Biochemist: This site mixes exposed greasy side chains with arginines and a glutamate, so a partner has to cover hydrocarbon without stranding charges. The target is an SRPBCC domain-containing protein from Archangium sp.

Target sequence: MSARLLETSWILIDAPADVVWSTLTDFASHRTWDSYVVTWEGEAKVGSRMKLVAMADRRREFKPVVTEVVPARLLRYEHRVLGGVVLRAEHEMIIEPDDGAARCRFIQRERFSGLAVPFAWKAITSSAGPGFERMNRELKTEAEKRFRKP

Our starting minibinder, three helices in 71 residues: DEKEEIEELLPAAVARIERIRRRARENGDESDEERERRRRKLRQLTRLAKILILARSNNGKSVRAILSEVD

The two are predicted to dock like this:
Amino acid sequence: MSARLLETSWILIDAPADVVWSTLTDFASHRTWDSYVVTWEGEAKVGSRMKLVAMADRRREFKPVVTEVVPARLLRYEHRVLGGVVLRAEHEMIIEPDDGAARCRFIQRERFSGLAVPFAWKAITSSAGPGFERMNRELKTEAEKRFRKP
Amino acid sequence: DEKEEIEELLPAAVARIERIRRRARENGDESDEERERRRRKLRQLTRLAKILILARSNNGKSVRAILSEVD
């Protein structure tokens, strides 16, 4: 069963990777600056279950499990419907630092698999893609603000 | 929220099955290869719908038990 990939454009953020990471993983703050993930509860710790409320085509609640954490580089989490038989969605938040500079690039990727994916792909991507891009721009704004005014 | 995703997916799967059947009736020039592809897609969608129906009924079955019953 082949996976399908949804990813954003890379966005340049004029802040160091550790500032972008601390902004991203300050989950409680997302309700103040993130218009896509309006509630984010949990820990950036492998095995922990988070709660995310996304404003996609409508309000949707997810409880994904963190599968990988590389500080200032990668946060990966996944959610499953019927153990992943119907749907498995694996999401990545990726930070790439610029050599020695106070800036980095950021991208979101999500890989989808399961029986529902071939039939639901357009519905999945039509709201999630634009939402991830909007979240990237808002992360940029917030991280750059924090860096300028620590 | 899994229950909500199941309840959303089931009508979508049924609607897709109906749409495929309607298009096949309207297209009388379907090749043998196209017919076989259509039948495979309908089998996959039917399996998905059966899985969703069984999961929705909440009869205490595990994912493994549901898959055995559908197969």
């Amino acid at each position: 069963m082949s996976a399908r990939l949804l990813e954003t454009s890379w966005i340049l953020i004029d802040a160091p990777a550790d500032v972008v990471w601390s902004t991203l993983t300050d989950f409680a703050s997302h309700r103040t600056w993130d218009s896509y993930v309006v509630t984010w509860e949990g820990e950036a710790k492998v095995g922990s279950r988070m709660k995310l409320v996304a404003m996609a085509d409508r309000r949707r609640e997810f409880k994904p499990v963190v599968t990988e954490v590389v500080p200032a580089r990668l946060l990966r989490y996944e959610h499953r419907v019927l153990g992943g038989v119907v749907l498995r969605a694996e999401h990545e938040m990726i930070i790439e630092p610029d050599d020695g500079a106070a800036r980095c690039r950021f991208i979101q990727r999500e890989r989808f698999s399961g029986l529902a994916v071939p039939f639901a792909w357009k519905a999945i991507t039509s709201s999630a893609g634009p939402g991830f891009e909007r979240m990237n721009r808002e992360l940029k704004t917030e991280a750059e603000k924090r860096f300028r005014k620590p | 929220d899994e229950k909500e995703e199941i309840e959303e997916l089931l009508p979508a799967a049924v609607a897709r099955i109906e749409r495929i059947r309607r298009r096949a009736r309207e297209n009388g020039d379907e090749s043998d290869e196209e017919r076989e592809r259509r039948r495979r897609k309908l089998r996959q969608l039917t399996r998905l719908a059966k899985i969703l129906i069984l999961a929705r009924s909440n009869n205490g079955k595990s994912v493994r038990a549901i898959l055995s019953e559908v197969d």

Structural biologist: Structures and binding outcomes alike are computed from modelled complexes, not measured.

Biochemist: In round one, does E8L+L9R+L67I make a worse binder than the start?

Structural biologist: Yes, it is predicted to bind far worse. The binder's Glu8, on helix 1, forms salt bridges with target Arg58 and Arg60, which leucine cannot do. Arg9 would bring charge near target Val86 and Ala116, and Ile67 reshapes a contact with target Val85. The variant has no reliable placement, so these are only suspects.

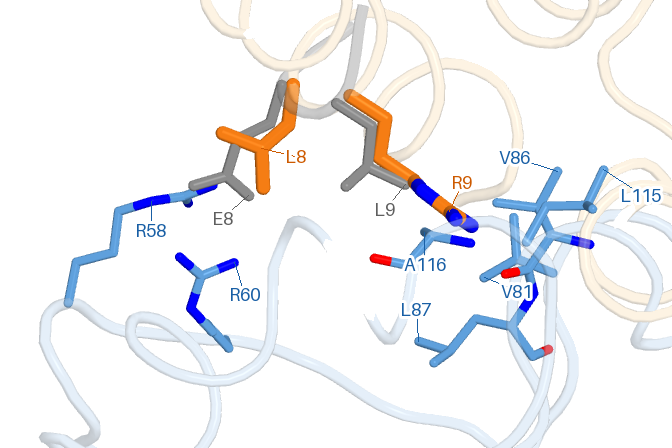
E8L and L9R laid onto the earlier pose near target Arg58, Arg60 and Val86, with old side chains gray, new ones orange and target residues blue. In every panel, a dashed line is a polar contact in that particular model; the text counts only contacts that most of the models share.

Biochemist: Keep or toss E8D+R47A+L48H?

Structural biologist: Toss; predicted binding worsens greatly. The binder's Leu48, on helix 2, nestles against target Val86, Leu115 and Ala116, where polar histidine may fit poorly. Asp8 shortens the salt-bridging side chain, and Ala47 trims one that grazed target Leu115. The new contacts are uncertain.

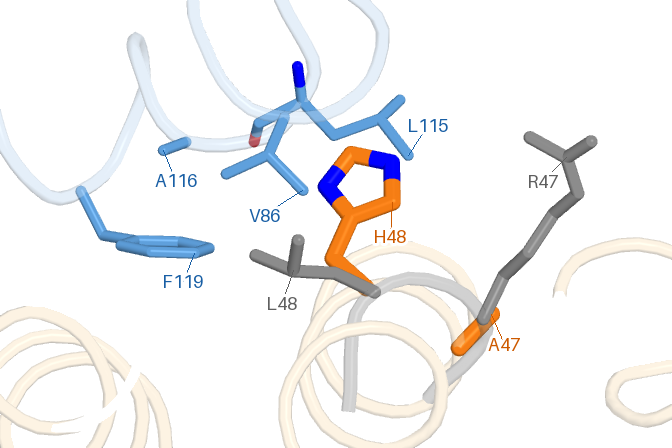
L48H and R47A beside target Val86, Leu115, Ala116 and Phe119.

Biochemist: What is the effect of E2R+L9F+L48Q on affinity?

Structural biologist: Strongly negative, as predicted. The binder's Glu2 lies against target Val81 and Leu82 and hydrogen-bonds to the latter's backbone. Arginine reverses its charge, Phe9 adds bulk, and Gln48 brings an amide to a greasy patch. No dependable complex emerges to show which matters.

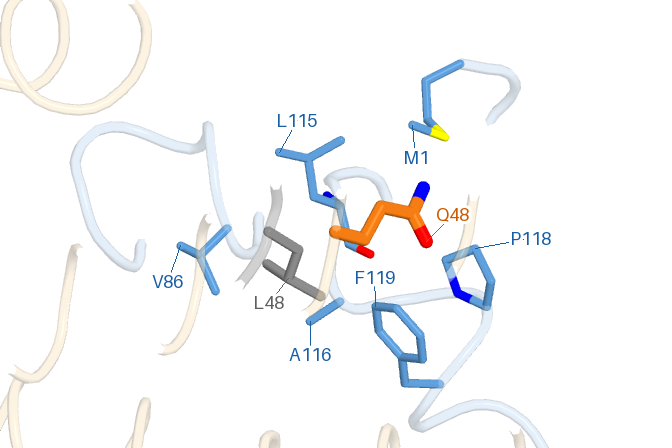
L48Q with target Val86, Leu115, Ala116 and Phe119.

Biochemist: Is E2D+L45F+A55L good or bad for binding?

Structural biologist: Very bad, in the prediction. Asp2 may fall short of target Leu82's backbone. On helix 2, the binder's Leu45 meets target Phe119 and its Ala55 meets target Leu82, so larger replacements might crowd them, though the modelled arrangement is too doubtful to tell.

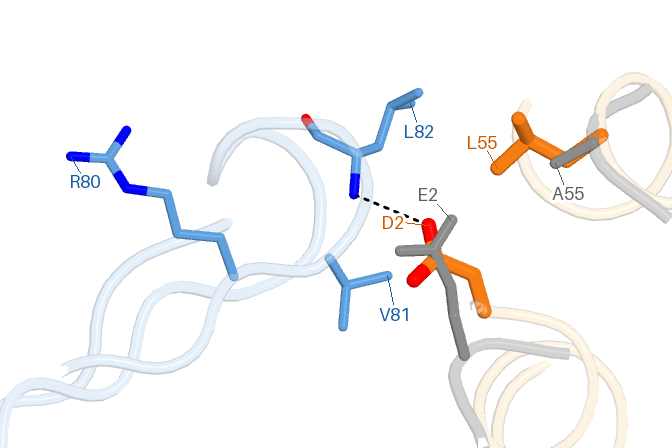
E2D and A55L near target Arg80, Val81 and Leu82.

Biochemist: Does binding drop with D1V+R16W+A55V?

Structural biologist: Yes, it is predicted to drop. The binder's Asp1 only brushes target residues 61 to 63, and its Arg16 skims target Phe119. Both become hydrophobic, while Val55 adds branching beside target Leu82. With the docking unresolved, the cause stays open.

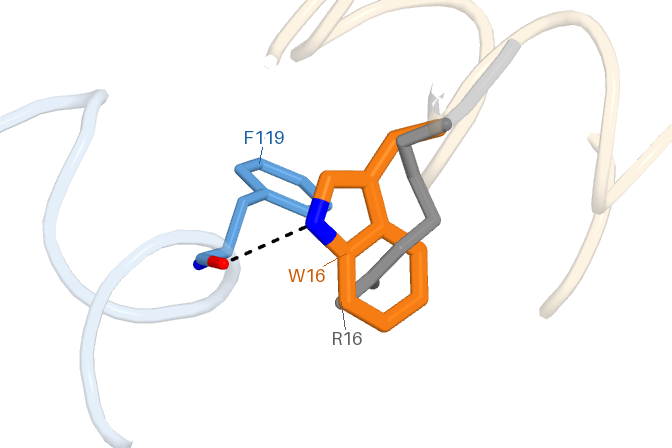
R16W beside target Phe119.

Biochemist: Would L9F+R47K+L48S raise or lower binding?

Structural biologist: Lower it, the prediction says. The binder's Phe9 reaches target Val86, Ala116, Phe119 and Ala120, but Ser48 retains only Leu115, and Lys47 makes no lasting contact. Binder residues 2 and 6 also stop resting against target Leu82, amid other shifts. Perhaps the new ring cannot compensate for what Leu48 covered.

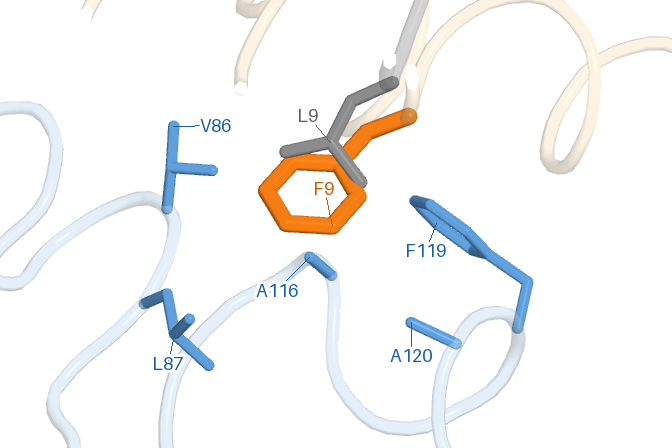
L9F among target Val86, Ala116, Phe119 and Ala120.

Biochemist: Is E4D+L9T+L45F a worse binder than the best design so far?

Structural biologist: Yes, far worse by prediction. Asp4 may weaken the binder's salt bridge to target Arg58, Thr9 is more polar than leucine, and Phe45 again adds bulk beside target Phe119. No trustworthy structure separates these possibilities.

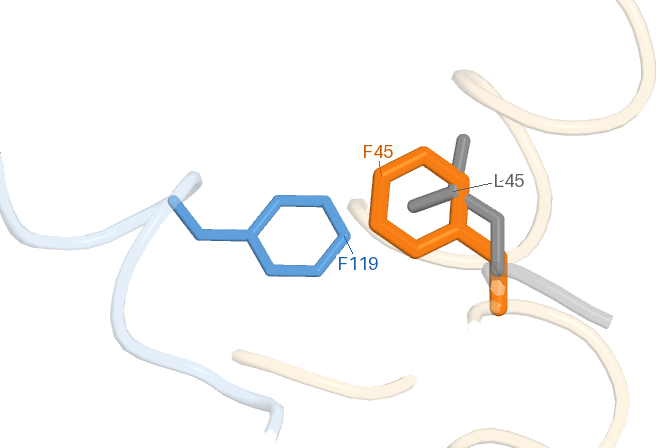
L45F next to target Phe119.

Biochemist: Keep or toss Q44K+L45F+I51M?

Structural biologist: Toss; computed binding falls sharply. The binder's Gln44 and Leu45 both lean on target Phe119, and its Ile51 lightly touches target Leu82, Val85, Val86 and Leu115. The new geometry is unclear. L45F recurs in large losses, suggesting crowding, but it never appears alone.

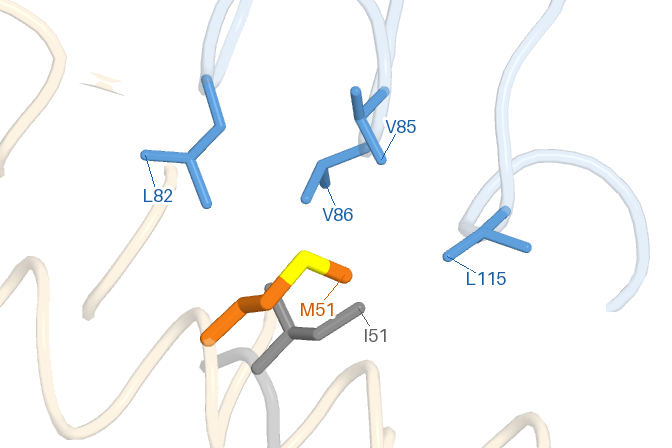
I51M near target Leu82, Val85, Val86 and Leu115.

Biochemist: How does E5D+L48F+V63L affect affinity?

Structural biologist: The predicted effect is strongly negative. Asp5 shortens a binder side chain lying against target Val81. Phe48 enlarges the contact with target Val86, and Leu63, on helix 3, enlarges one with target Leu82 and Val85. Shape may matter as much as greasiness, although the pose is unreliable.

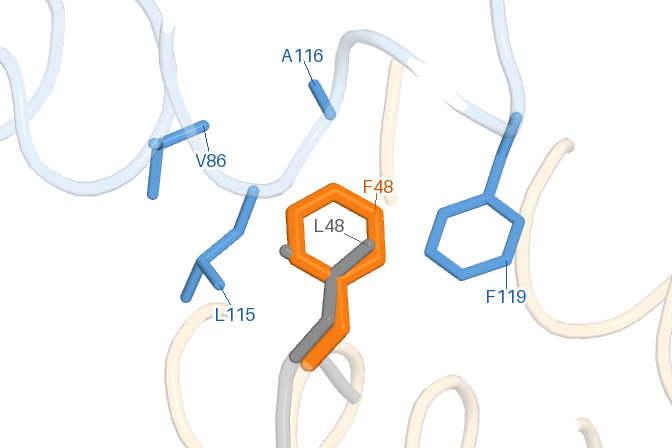
L48F beside target Val86, Leu115, Ala116 and Phe119.

Biochemist: Good or bad: D1S+R39E+K61L?

Structural biologist: Neither; predicted binding stays about the same, so we retain the starting design. The binder's Ser1 gains a backbone-to-backbone hydrogen bond with target Glu61, without evident benefit. Binder positions 39 and 61 have no steady contact before or after.

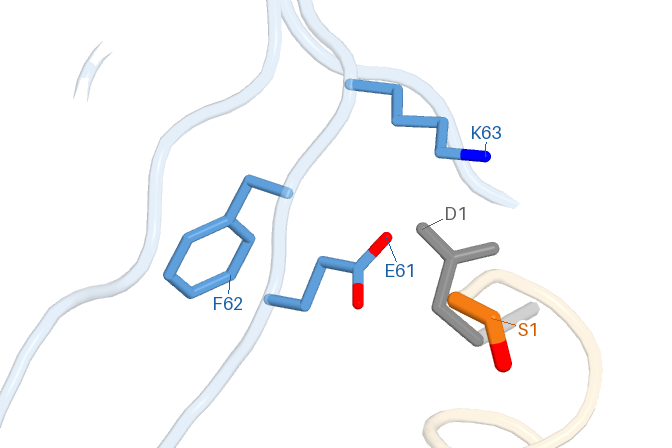
D1S alongside target Glu61, Phe62 and Lys63.

Biochemist: And with D1S+V14I+R47Y, does binding drop?

Structural biologist: No, it is predicted to climb, and all three mutations carry forward. The binder's Tyr47 rests on target Leu115, which arginine only grazed. Ser1 again bonds to target Glu61's backbone, Ile14 makes no steady contact, and Glu2 loses its packing against target Leu82. Since D1S was in the neutral round, the ring's hydrophobic contact is a plausible explanation, but it isn't isolated.

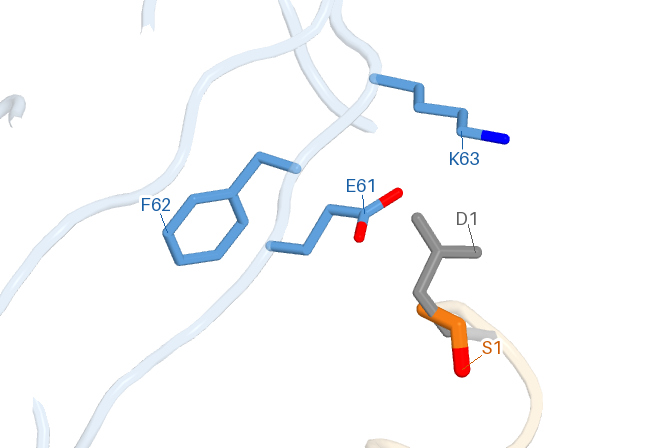
D1S with target Glu61, Phe62 and Lys63.

Biochemist: Relative to that design, would L9F+L10I+L48F raise or lower binding?

Structural biologist: Lower it, most likely, going by the prediction. The binder's Phe9 adds target Val86 to its Ala116 contact, Phe48 adds target Phe119, and Ile10 stays off the interface. However, Ser1's hydrogen bond disappears, and binder Ile6 shifts from target Leu82 to Val81. The rings may be displacing helix 1.

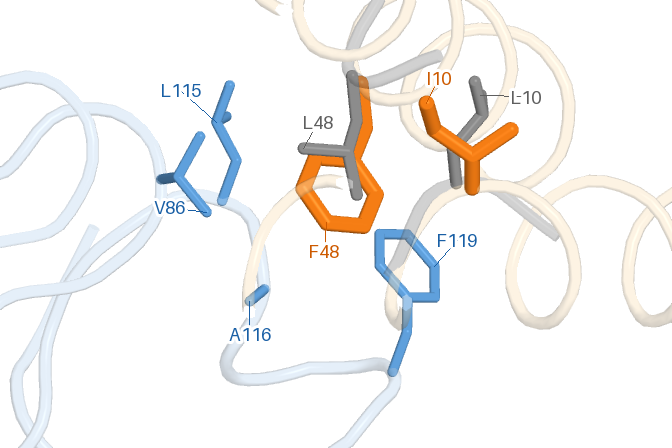
L48F and L10I, shown with target Val86, Leu115, Ala116 and Phe119.

Biochemist: Does L9F+L48F+I66V bind worse than the best design so far?

Structural biologist: Yes, it is expected to. The rings make the same contacts and binder Ile6 shifts again, although Val66 on helix 3 now settles against target Leu82. Ser1's bond survives, so its loss cannot explain both rounds. The shared phenylalanine pair is the likelier cause, despite touching more of the target.

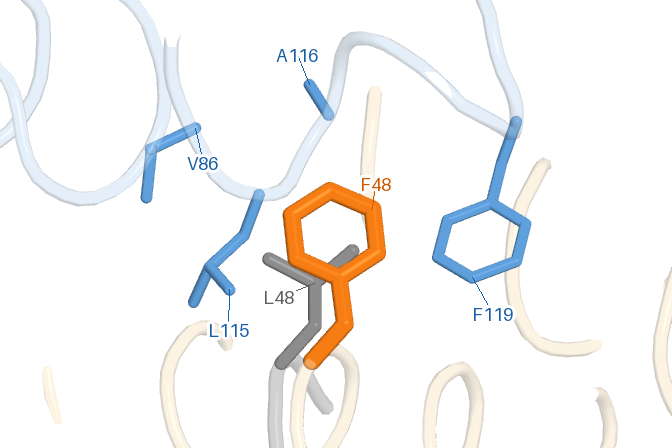
L48F against target Val86, Leu115, Ala116 and Phe119.

Biochemist: Keep or toss E8T+R16V+L45V?

Structural biologist: Keep all three; predicted binding improves greatly. The binder's Thr8 gives up both salt bridges, but hydrogen-bonds to target Arg58, touches Ala123 and removes a negative charge near target Asp57. Val16 trades a hydrogen bond to target Phe119's backbone for nonpolar contact with that residue, and Val45 still touches it.

Biochemist: Why would smaller side chains help?

Structural biologist: They may let helix 1 sit closer. Binder Glu5 now reaches target Phe62, Leu9 reaches Ile124 and Ala12 reaches Ala120, though Ile6 leaves Leu82. The credit belongs to the combination.

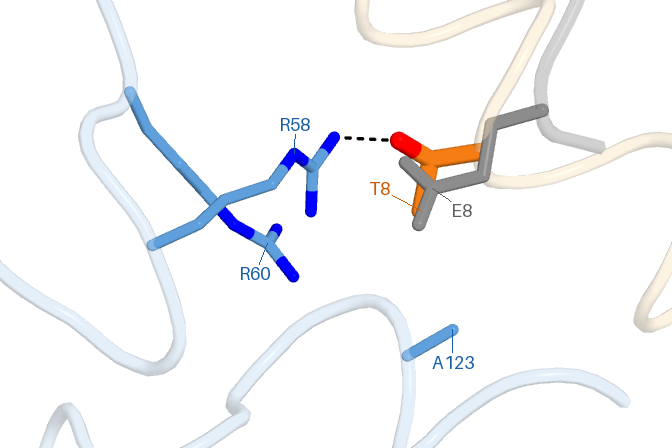
E8T near target Arg58, Arg60 and Ala123.

Biochemist: On that background, what is the effect of E4Q+L48N+L67R?

Structural biologist: Predicted to be strongly negative. Gln4 should relieve repulsion from target Glu61, but Asn48 and Arg67 replace binder leucines covering target Val86 and Val85 with polar groups. That probably costs more, though the variant cannot be placed with confidence.

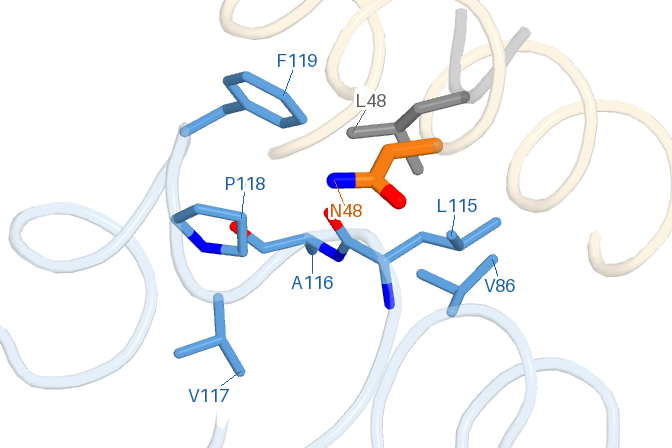
L48N laid onto the earlier pose by target Val86, Leu115 and Ala116.

Biochemist: Is E2Y+E5F+A55M good or bad?

Structural biologist: Very bad for computed binding. Phe5 cannot reproduce binder Glu5's hydrogen bond to target His79, Tyr2 replaces the glutamate bonded to target Leu82's backbone, and Met55 adds bulk beside Leu82. Where the new side chains land is uncertain.

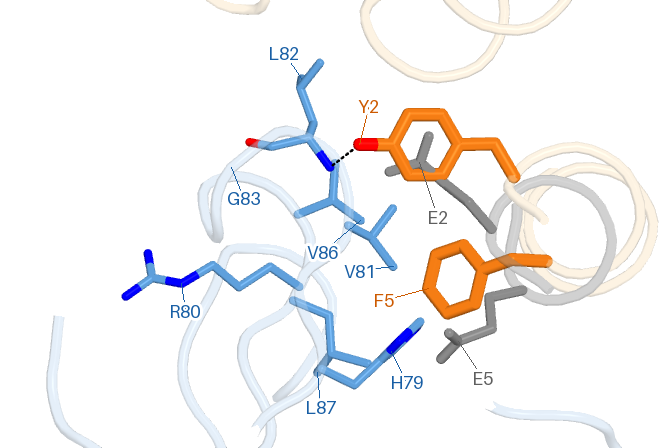
E5F and E2Y near target His79, Val81 and Leu82.

Biochemist: Does E2Q+L9F+K41I make binding drop?

Structural biologist: Yes, steeply, in the prediction. The binder's Gln2 touches target Leu82 but loses the backbone hydrogen bond and the Val81 contact. Phe9 keeps target Ala116 while swapping Ile124 for Val81 and Val86, and Ile41 meets target Phe119 as lysine did. Binder Glu5 and Ala12 lose target Phe62 and Ala120, suggesting that helix 1 is pushed out of its seat.

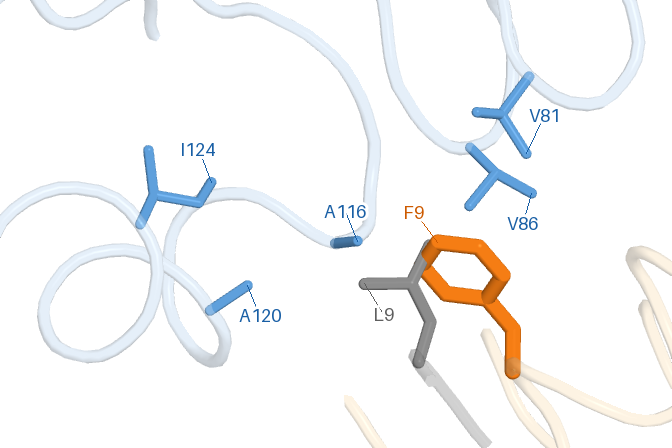
L9F among target Val81, Val86, Ala116, Ala120 and Ile124.

Biochemist: Which design is best overall?

Structural biologist: The one carrying D1S+E8T+V14I+R16V+L45V+R47Y, predicted to bind far better than the start, with a confidently modelled interface.

Final sequence: SEKEEIETLLPAAIAVIERIRRRARENGDESDEERERRRRKLRQVTYLAKILILARSNNGKSVRAILSEVD

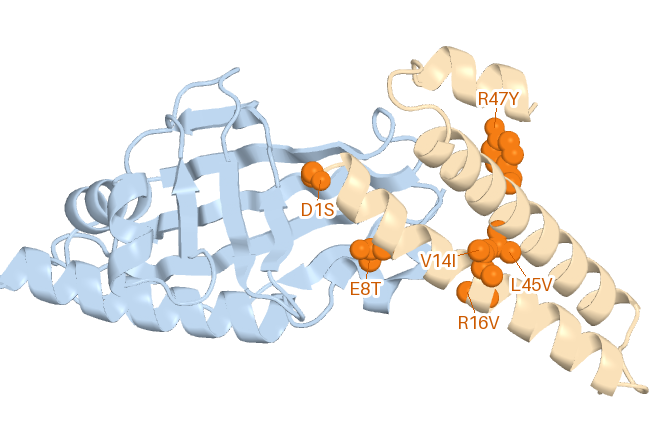
The whole final complex, with the target pale blue, the binder pale orange and side chains that differ from the start as orange spheres.

Biochemist: So what does this target want from a binder?

Structural biologist: The predictions favor a close, mostly aliphatic fit. Binder Leu48 covers target Val86, Leu115 and Ala116, while Leu9 meets Ala116 and Ile124. Every variant replacing either leucine fares worse, always alongside other mutations. Target Phe119 is well served by compact binder valines at 16 and 45, with Lys41 and Gln44 nearby, and target Leu115 accepts a ring at binder position 47. Binder Leu52, Ala55, Val63 and Leu67 cover the target's Leu82, Val85 and Val86.

At the polar edge, they favor binder Glu2 and Glu5, hydrogen-bonded to target Leu82's backbone and His79, and a small hydroxyl side chain at position 8 facing target Arg58. They argue against polar groups at 48, phenylalanine at 9, 45 or 48, and anything larger than alanine at 55.